Antibody variants against a sigma-70 region 4 protein

The target is an RNA polymerase sigma-70 region 4 domain-containing protein: MGIKQELKDLKNLNNLIKVMESENMIEIVEDLTKRKNETIAKIYNLNDSELIEIMLLRHFDGLTWDEISSKTGFSKSKLMTLNKRAMDKLKS

The starting antibody Fv, numbered sequentially along each chain: VH: EVQLVQSGAEVKKPGSSVKVSCKASGGTISDYDNSWVRQAPGQGLEWMGGILPKLGIVNYAQKFQGRVTITADESTSTAYMELSSLRSEDTAVYYCARFPLYLYYKEYQFHSWGQGTLVTVSS VL: NFMLTQPHSVSESPGKTVTISCTRSSGGTGPPQDYWYQQRPGSAPTTVIYRDDKRPSGVPDRFSGSIDSSSNSASLTISGLKTEDEADYYCQSLDGSGQNYVFGGGTKLTVL

Backbone model:
């Protein structure tokens, strides 16, 4: 599974985990949690706190770039530069 | 203005375990790394690990891997640290502290340290 | 082994200025991550600087932080020293993995 799809799935994994927990689907919860943790670990392996923060805000919290700009104070131009840098590192 | 209140001092024998609690009064633990830091007598601060409830992630310092368990109960805003197989060199004051998940968060994230819990390990 | 190195002790007279250094054993990349804590005897630590150079509300502006990327170090500067500034000071940063916090060994500040 490619990193773009892993990031796309990330925000929905928490909601799905909560649903499966409420239905006592123990093995599914363990599998989904492992997938979530693996994607989050890849984000942390960027080893750059600005990149980690924007990737979590974008893909875990599901914020728009406008919302991220408002919260962090970064210009949208800077955010696009940071996003490109993060994606380049994650794809290698 | 969040206050971190820890459980009381404990005296333990070698080989036993201790569990220290840290309740966040008037706030949440969800958006923070809820960390545990210890300080042996006359020594500096040593990070043990932390839990990020929002991400569902726990991190442990390598030195404590296998002996420390950190958990959180978001409904009671309480974090816990359990250290097993205690030795005399584990005698220390144990602090809980909050570190922000996101760097844009305001300064108050680091004003919250618990009062400390003295754990004495002696035979 | 990622380490943060601080001087063991520093001293200076009331009204003067002191600088405490914190040197990383390996190069930091990306944004500022350094924090400074003050610990008075018998008390829990309190934060005096976060993210390299920012002061929490309630911390006097005579406390300032800075970074020197070329020397891979951070500094805490305290101007207008008062006797109540006598304490241990710790720097803190994330390690190379970005997931583990590391503290410096601490600096005892004496105000003579």
């Amino acid at each position: 599974m490619g990193i773009k799809q892993e990031l796309k799935d990330l925000k929905n994994l928490n909601n799905l985990i909560k649903v499966m927990e409420s239905e006592n689907m123990i093995e599914i919860v363990e599998d989904l949690t492992k997938r979530k943790n693996e994607t989050i670990a890849k984000i942390y392996n960027l080893n750059d706190s600005e990149l980690i923060e924007i990737m979590l805000l974008r893909h875990f919290d599901g914020l728009t770039w406008d919302e991220i700009s408002s919260k962090t104070g970064f210009s949208k131009s800077k955010l696009m530069t940071l996003n490109k840098r993060a994606m380049d590192k994650l794809k290698s | 203005e969040v206050q971190l209140v820890q459980s009381g001092a404990e005296v333990k024998k070698p080989g036993s375990s201790v569990k220290v609690s840290c309740k966040a009064s008037g706030g949440t633990i969800s958006d923070y790394d809820n960390s545990w830091v210890r300080q042996a007598p006359g020594q500096g601060l040593e990070w043990m690990g932390g839990i990020l409830p929002k991400l569902g992630i726990v991190n442990y310092a390598q030195k404590f891997q296998g002996r420390v368990t950190i958990t959180a109960d978001e409904s009671t805003s309480t974090a816990y640290m359990e250290l097993s197989s205690l030795r005399s060199e584990d005698t220390a004051v144990y602090y809980c502290a909050r570190f922000p998940l996101y760097l844009y968060y305001k300064e108050y994230q680091f004003h919250s340290w618990g009062q400390g819990t003295l754990v004495t390990v002696s035979s | 082994n990622f380490m943060l190195t601080q001087p063991h002790s520093v001293s200076e007279s009331p009204g003067k200025t002191v600088t405490i250094s914190c040197t990383r054993s390996s190069g930091g990349t990306g944004p500022p991550q350094d924090y400074w804590y003050q610990q008075r005897p018998g008390s829990a630590p309190t934060t005096v600087i976060y993210r390299d150079d920012k002061r929490p509300s309630g911390v006097p502006d005579r406390f300032s932080g800075s970074i020197d990327s070329s020397s891979n170090s951070a500094s805490l500067t305290i101007s207008g020293l008062k006797t109540e500034d006598e304490a241990d000071y710790y720097c803190q940063s994330l390690d190379g993995s970005g997931q583990n916090y590391v503290f410096g060994g601490g600096t005892k500040l004496t105000v003579l």

All structures and binding effects here are computed rather than measured.

What does heavy-chain p.Leu103His do? The leucine rests against target Ser49 and has a backbone hydrogen bond with target Glu53. The variant is predicted to bind far worse than the start, which remains the current lead. No reliable pose emerges, but histidine may be too polar or the wrong shape here.

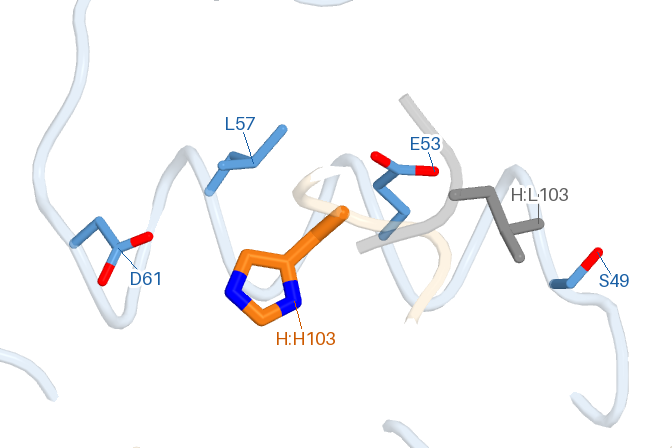
Heavy-chain p.Leu103His is overlaid on the earlier pose, with the old side chain gray, the new one orange, and target Ser49, Glu53, Leu57 and Asp61 blue. Here and below, any dashes link polar atoms that lie close in one sampled model; a bond that most other predictions lack is treated as absent in the text.

How does heavy-chain p.Lys54Tyr fare? The lysine forms a salt bridge with target Asp61. Replacing it is predicted to be very harmful. The antibody cannot be placed with confidence, plausibly because a neutral ring cannot supply that charge pairing.

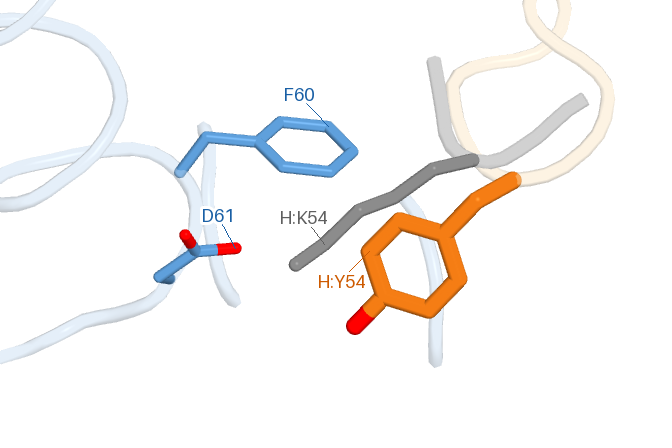
Heavy-chain p.Lys54Tyr is overlaid on the earlier pose beside target Phe60 and Asp61.

What about heavy-chain p.Leu55Thr with p.Leu103Asn? Leu55 lies against target Tyr44, Leu56 and Phe60 and has a backbone hydrogen bond to target Lys36, while Leu103 meets target Ser49 and Glu53. Much worse binding is predicted, with no dependable pose. Smaller polar residues probably bury less nonpolar surface, though the two effects cannot be separated.

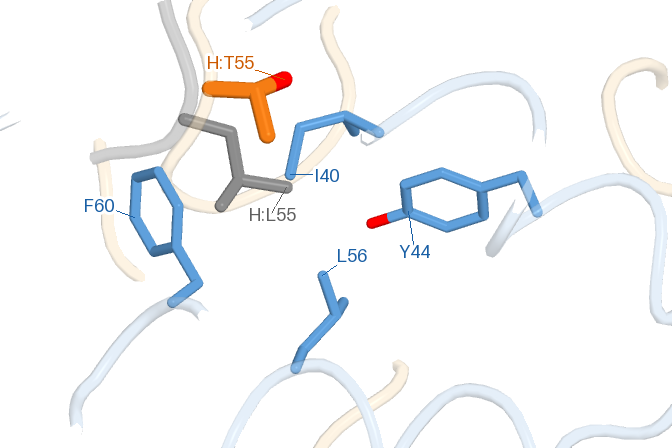
Heavy-chain p.Leu55Thr appears with target Ile40, Tyr44, Leu56 and Phe60.

What follows from heavy-chain p.Lys54Trp plus light-chain p.Gln33Tyr? The lysine pairs with target Asp61, and the glutamine grazes target Ser49. This variant is predicted to bind worse. In a different pose, the tryptophan contacts target Asn37, and the tyrosine packs against and hydrogen-bonds to target Glu53. These contacts apparently do not make up for the salt bridge.

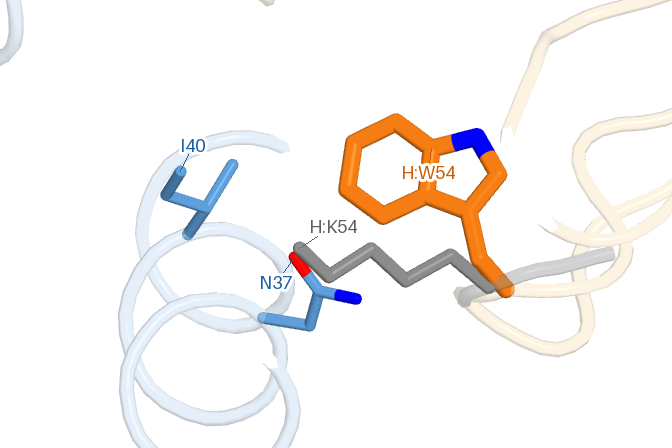
Heavy-chain p.Lys54Trp is shown near target Asn37 and Ile40, with the old binder overlaid on the new pose.

How do heavy-chain p.Tyr102Asn and light-chain p.Gly98Leu compare? The tyrosine lies across target Glu53, Leu56, Leu57 and Asp61, hydrogen-bonding to the last; the glycine brushes target Tyr44. The pair is predicted to be very harmful. No trustworthy pose results, but asparagine is probably too small to cover the ring's patch.

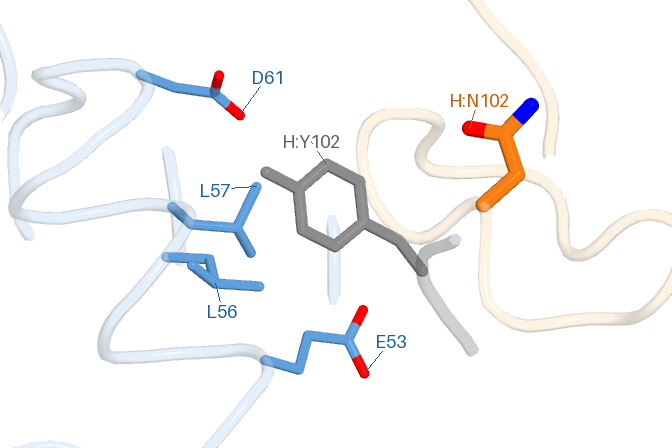
Heavy-chain p.Tyr102Asn is overlaid on the earlier pose among target Glu53, Leu56, Leu57 and Asp61.

What if heavy-chain p.Lys54Tyr comes with light-chain p.Ser97Gln? The lysine bridges to target Asp61, and the serine only skims target Tyr44 and Asn47. The variant is predicted to bind far worse. Its placement is uncertain, as with the lysine edit alone, so the glutamine offers no evident rescue.

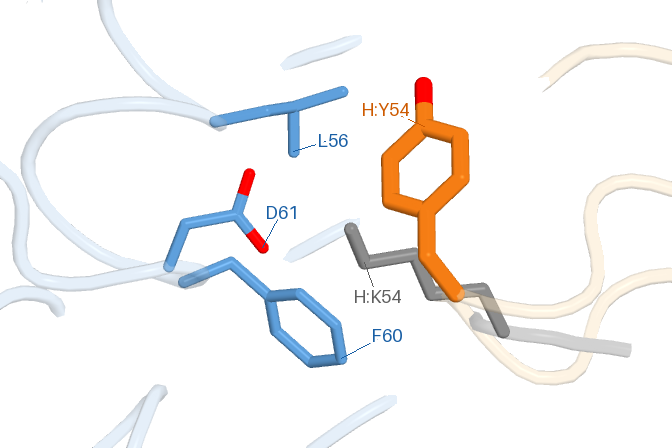
Heavy-chain p.Lys54Tyr appears beside target Leu56, Phe60 and Asp61.

What does light-chain p.Pro31Asn do? This CDR-L1 proline sits against target Glu50. The edit is predicted to be very helpful, and the variant becomes the current lead. The asparagine hardly reaches Glu50, but the pose shifts. Heavy-chain Tyr104 gains a hydrogen bond to target Ser49, and heavy-chain Ile57 reaches target Tyr44, while some other packing is lost. Removing proline's backbone constraint may let the antibody settle differently.

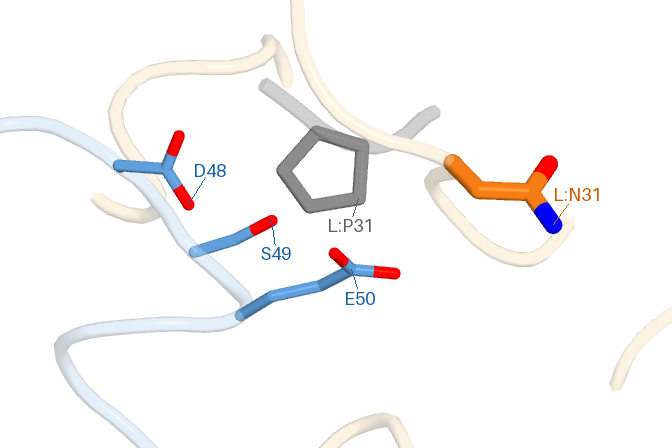
Light-chain p.Pro31Asn is shown with target Asp48, Ser49 and Glu50.

How does heavy-chain p.Tyr105Glu fare with light-chain p.Gly98Gln? The tyrosine contacts target Leu57 and Lys71 and has a backbone hydrogen bond to target Glu53; the glycine grazes target Ser49. Better binding is predicted, and both edits carry forward. Neither new residue holds a steady target contact. The pose shifts again, with heavy-chain Leu55 and Gly56 gaining backbone hydrogen bonds to target Lys36, so the benefit may be indirect.

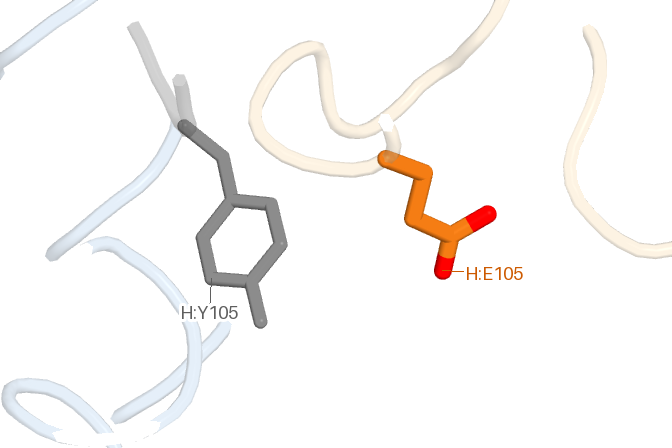
Heavy-chain p.Tyr105Glu is shown with the old binder overlaid on the new pose and no target residue close enough to draw.

What comes of heavy-chain p.Tyr102Phe with p.Tyr104His? Tyr102 covers its patch and hydrogen-bonds to target Asp61, while Tyr104 meets target Leu57, Lys71 and Thr72. The variant is predicted to bind worse than the current lead. Phenylalanine keeps only target Glu53 and Leu56; histidine hydrogen-bonds to Glu53 and touches Lys71. The missing Asp61 bond and reduced packing may both matter.

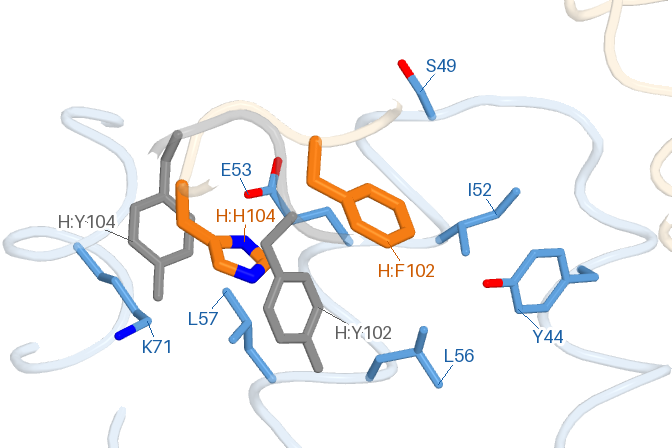
Heavy-chain p.Tyr102Phe and p.Tyr104His appear among target residues including Glu53, Leu56, Leu57 and Lys71.

And heavy-chain p.Tyr102Phe with light-chain p.Asn31Asp? The tyrosine bonds to target Asp61, and the asparagine now has backbone hydrogen bonds with target Asp48 and Ser49. Together the edits are predicted to be harmful. Those bonds disappear, leaving the aspartate only brushing target Asn47 and Asp48. Its negative charge may be unwelcome beside Asp48, compounding the loss of the tyrosine hydroxyl.

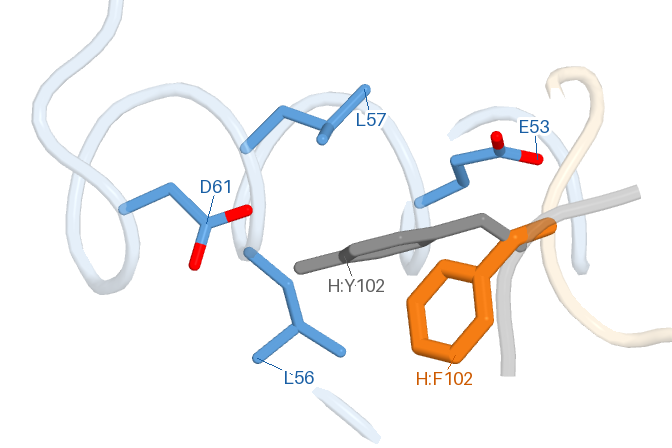
Heavy-chain p.Tyr102Phe is shown with target Glu53, Leu56, Leu57 and Asp61.

What about light-chain p.Asp95Asn with p.Gly96Asn? In CDR-L3, the aspartate skims target Asn47 and the glycine has a backbone hydrogen bond to it. The prediction is for far worse binding. The new Asn95 has no stable contact, Asn96 just grazes target Tyr44 and Ser49, and light-chain Leu94 leaves Tyr44. The loop may need glycine's flexibility to reach Asn47.

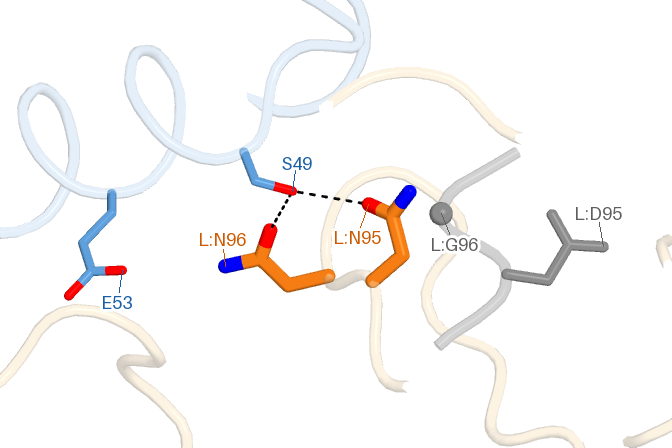
Light-chain p.Asp95Asn and p.Gly96Asn appear near target Ser49 and Glu53, with the old binder overlaid on the new pose.

How do heavy-chain p.Leu52Ile and p.Glu105Tyr fare? The leucine lightly touches target Tyr44, and the glutamate has no lasting contact. The variant is predicted to bind better and becomes the current lead. Isoleucine stays marginal, while the restored tyrosine lies against target Leu57 and Lys71, and heavy-chain Tyr104 moves from those residues to target Ser49, Glu50 and Phe74. Wider aromatic coverage is a plausible reason, although neither edit is tested alone.

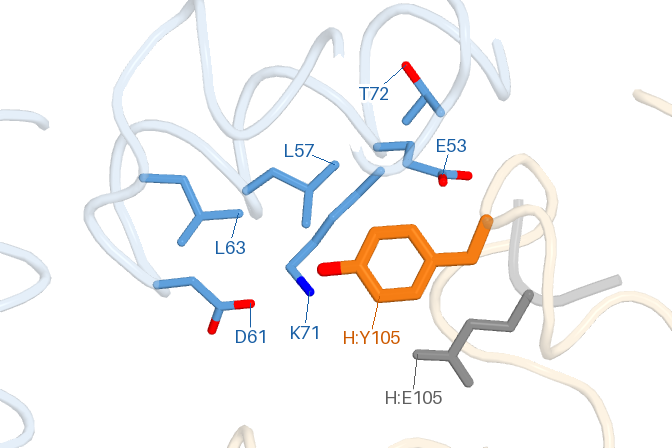
Heavy-chain p.Glu105Tyr is shown among target residues including Leu57, Lys71 and Thr72.

What happens with heavy-chain p.Gly56Tyr and p.Tyr105Asp? The glycine has a backbone hydrogen bond to target Lys36, and the tyrosine covers target Leu57 and Lys71. The combination is predicted to be harmful. The new tyrosine leans on Lys36 without that bond, and the aspartate forms a salt bridge with Lys71 but leaves Leu57. Since an earlier lead tolerates glutamate at 105, the glycine edit may bear some of the cost.

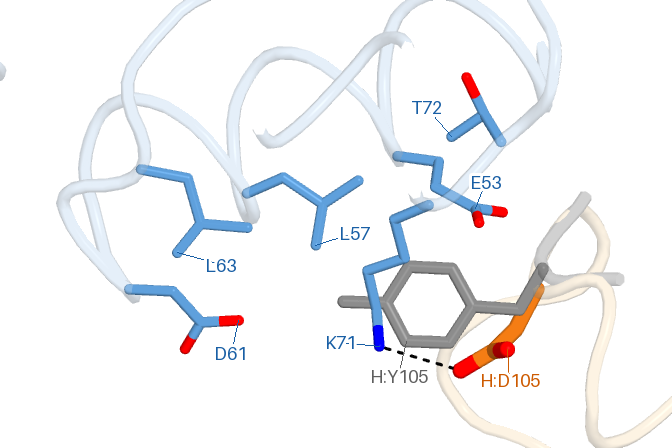
Heavy-chain p.Tyr105Asp appears among target residues including Leu57, Lys71 and Thr72.

What if heavy-chain p.Tyr102Phe accompanies light-chain p.Thr29Ile? The tyrosine bonds to target Asp61, and the threonine has a backbone hydrogen bond to target Asn47. Worse binding is predicted. Phenylalanine retains target Glu53, Leu56 and Leu57 but loses Asp61. Isoleucine makes no steady contact, and light-chain Asn31 also loses its bond to Asn47, suggesting costs at both sites.

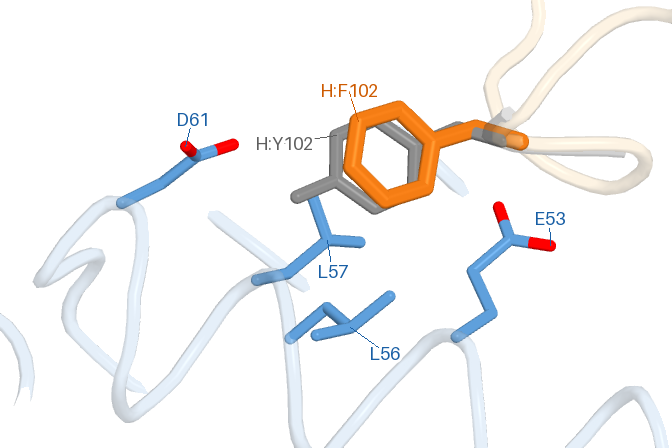
Heavy-chain p.Tyr102Phe sits beside target Glu53, Leu56, Leu57 and Asp61.

How does heavy-chain p.Tyr102Arg fare with light-chain p.Leu94His? The tyrosine spans target Glu53, Leu56, Leu57 and Asp61, and the leucine rests on target Tyr44. This variant is predicted to bind far worse. Arginine forms a salt bridge with Asp61 but gives up Leu56, while histidine loses hold of Tyr44. Charge pairing seemingly cannot offset the lost packing and the backbone hydrogen bonds lost elsewhere.

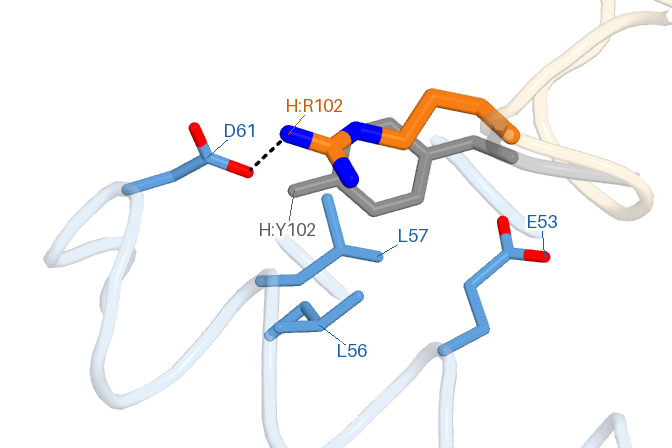
Heavy-chain p.Tyr102Arg is shown with target Glu53, Leu56, Leu57 and Asp61.

What do heavy-chain p.Leu55Tyr and p.Tyr102Phe do together? The leucine nestles among target Ile40, Tyr44, Leu56 and Phe60, and Tyr102 bonds to target Asp61. The edits are predicted to be harmful. The new Tyr55 takes over hydrogen bonding to Asp61 but leaves Ile40 and Tyr44, while phenylalanine keeps only target Glu53 and Leu57. Supplying the bond from another position appears to cost hydrophobic packing.

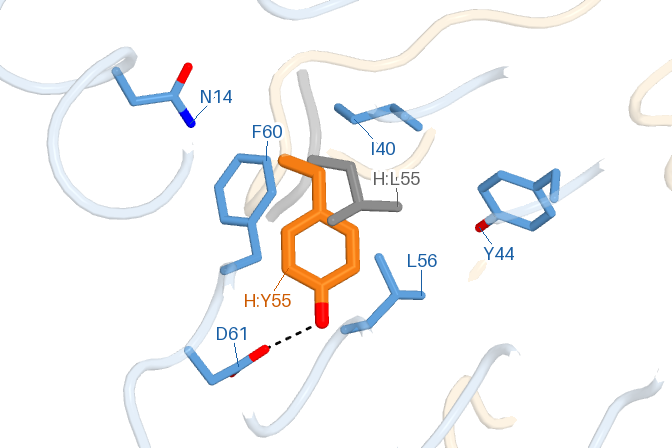
Heavy-chain p.Leu55Tyr appears among target residues including Ile40, Tyr44, Phe60 and Asp61.

The best design overall, predicted to bind far better than the start and with a confidently modelled interface, carries heavy-chain p.Leu52Ile and light-chain p.Pro31Asn and p.Gly98Gln: VH: EVQLVQSGAEVKKPGSSVKVSCKASGGTISDYDNSWVRQAPGQGLEWMGGIIPKLGIVNYAQKFQGRVTITADESTSTAYMELSSLRSEDTAVYYCARFPLYLYYKEYQFHSWGQGTLVTVSS VL: NFMLTQPHSVSESPGKTVTISCTRSSGGTGNPQDYWYQQRPGSAPTTVIYRDDKRPSGVPDRFSGSIDSSSNSASLTISGLKTEDEADYYCQSLDGSQQNYVFGGGTKLTVL

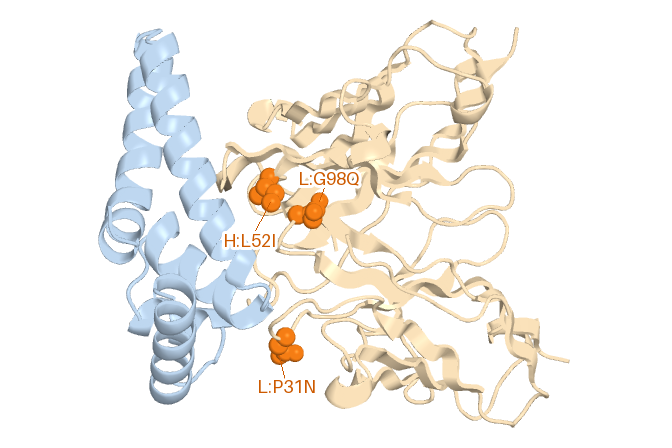
The whole final complex shows the target pale blue and the binder pale orange, with side chains that differ from the start as orange spheres.

What does this target want from a binder? On the heavy chain, the predictions favor a positive Lys54 and a hydroxyl-bearing Tyr102, both engaging target Asp61. They favor aliphatic Leu55 in the hydrophobic patch of target Ile40, Tyr44, Leu56 and Phe60, and Leu103 beside target Glu53. Heavy-chain Tyr104 and Tyr105 extend the aromatic packing, though 105 seems more forgiving.

On the light chain, the clearest predicted gain comes from asparagine in place of proline at 31. In the best design, it joins Thr29 and Gly96 in backbone hydrogen bonds along target Asn47 to Ser49, while light-chain Leu94 covers target Tyr44.

The predictions disfavor aromatic residues at heavy-chain 54 and polar ones at 103. Judging from paired edits only, they also discourage replacing heavy-chain Leu55 or Tyr102, enlarging heavy-chain Gly56 or light-chain Gly96, and putting an acid at light-chain 31.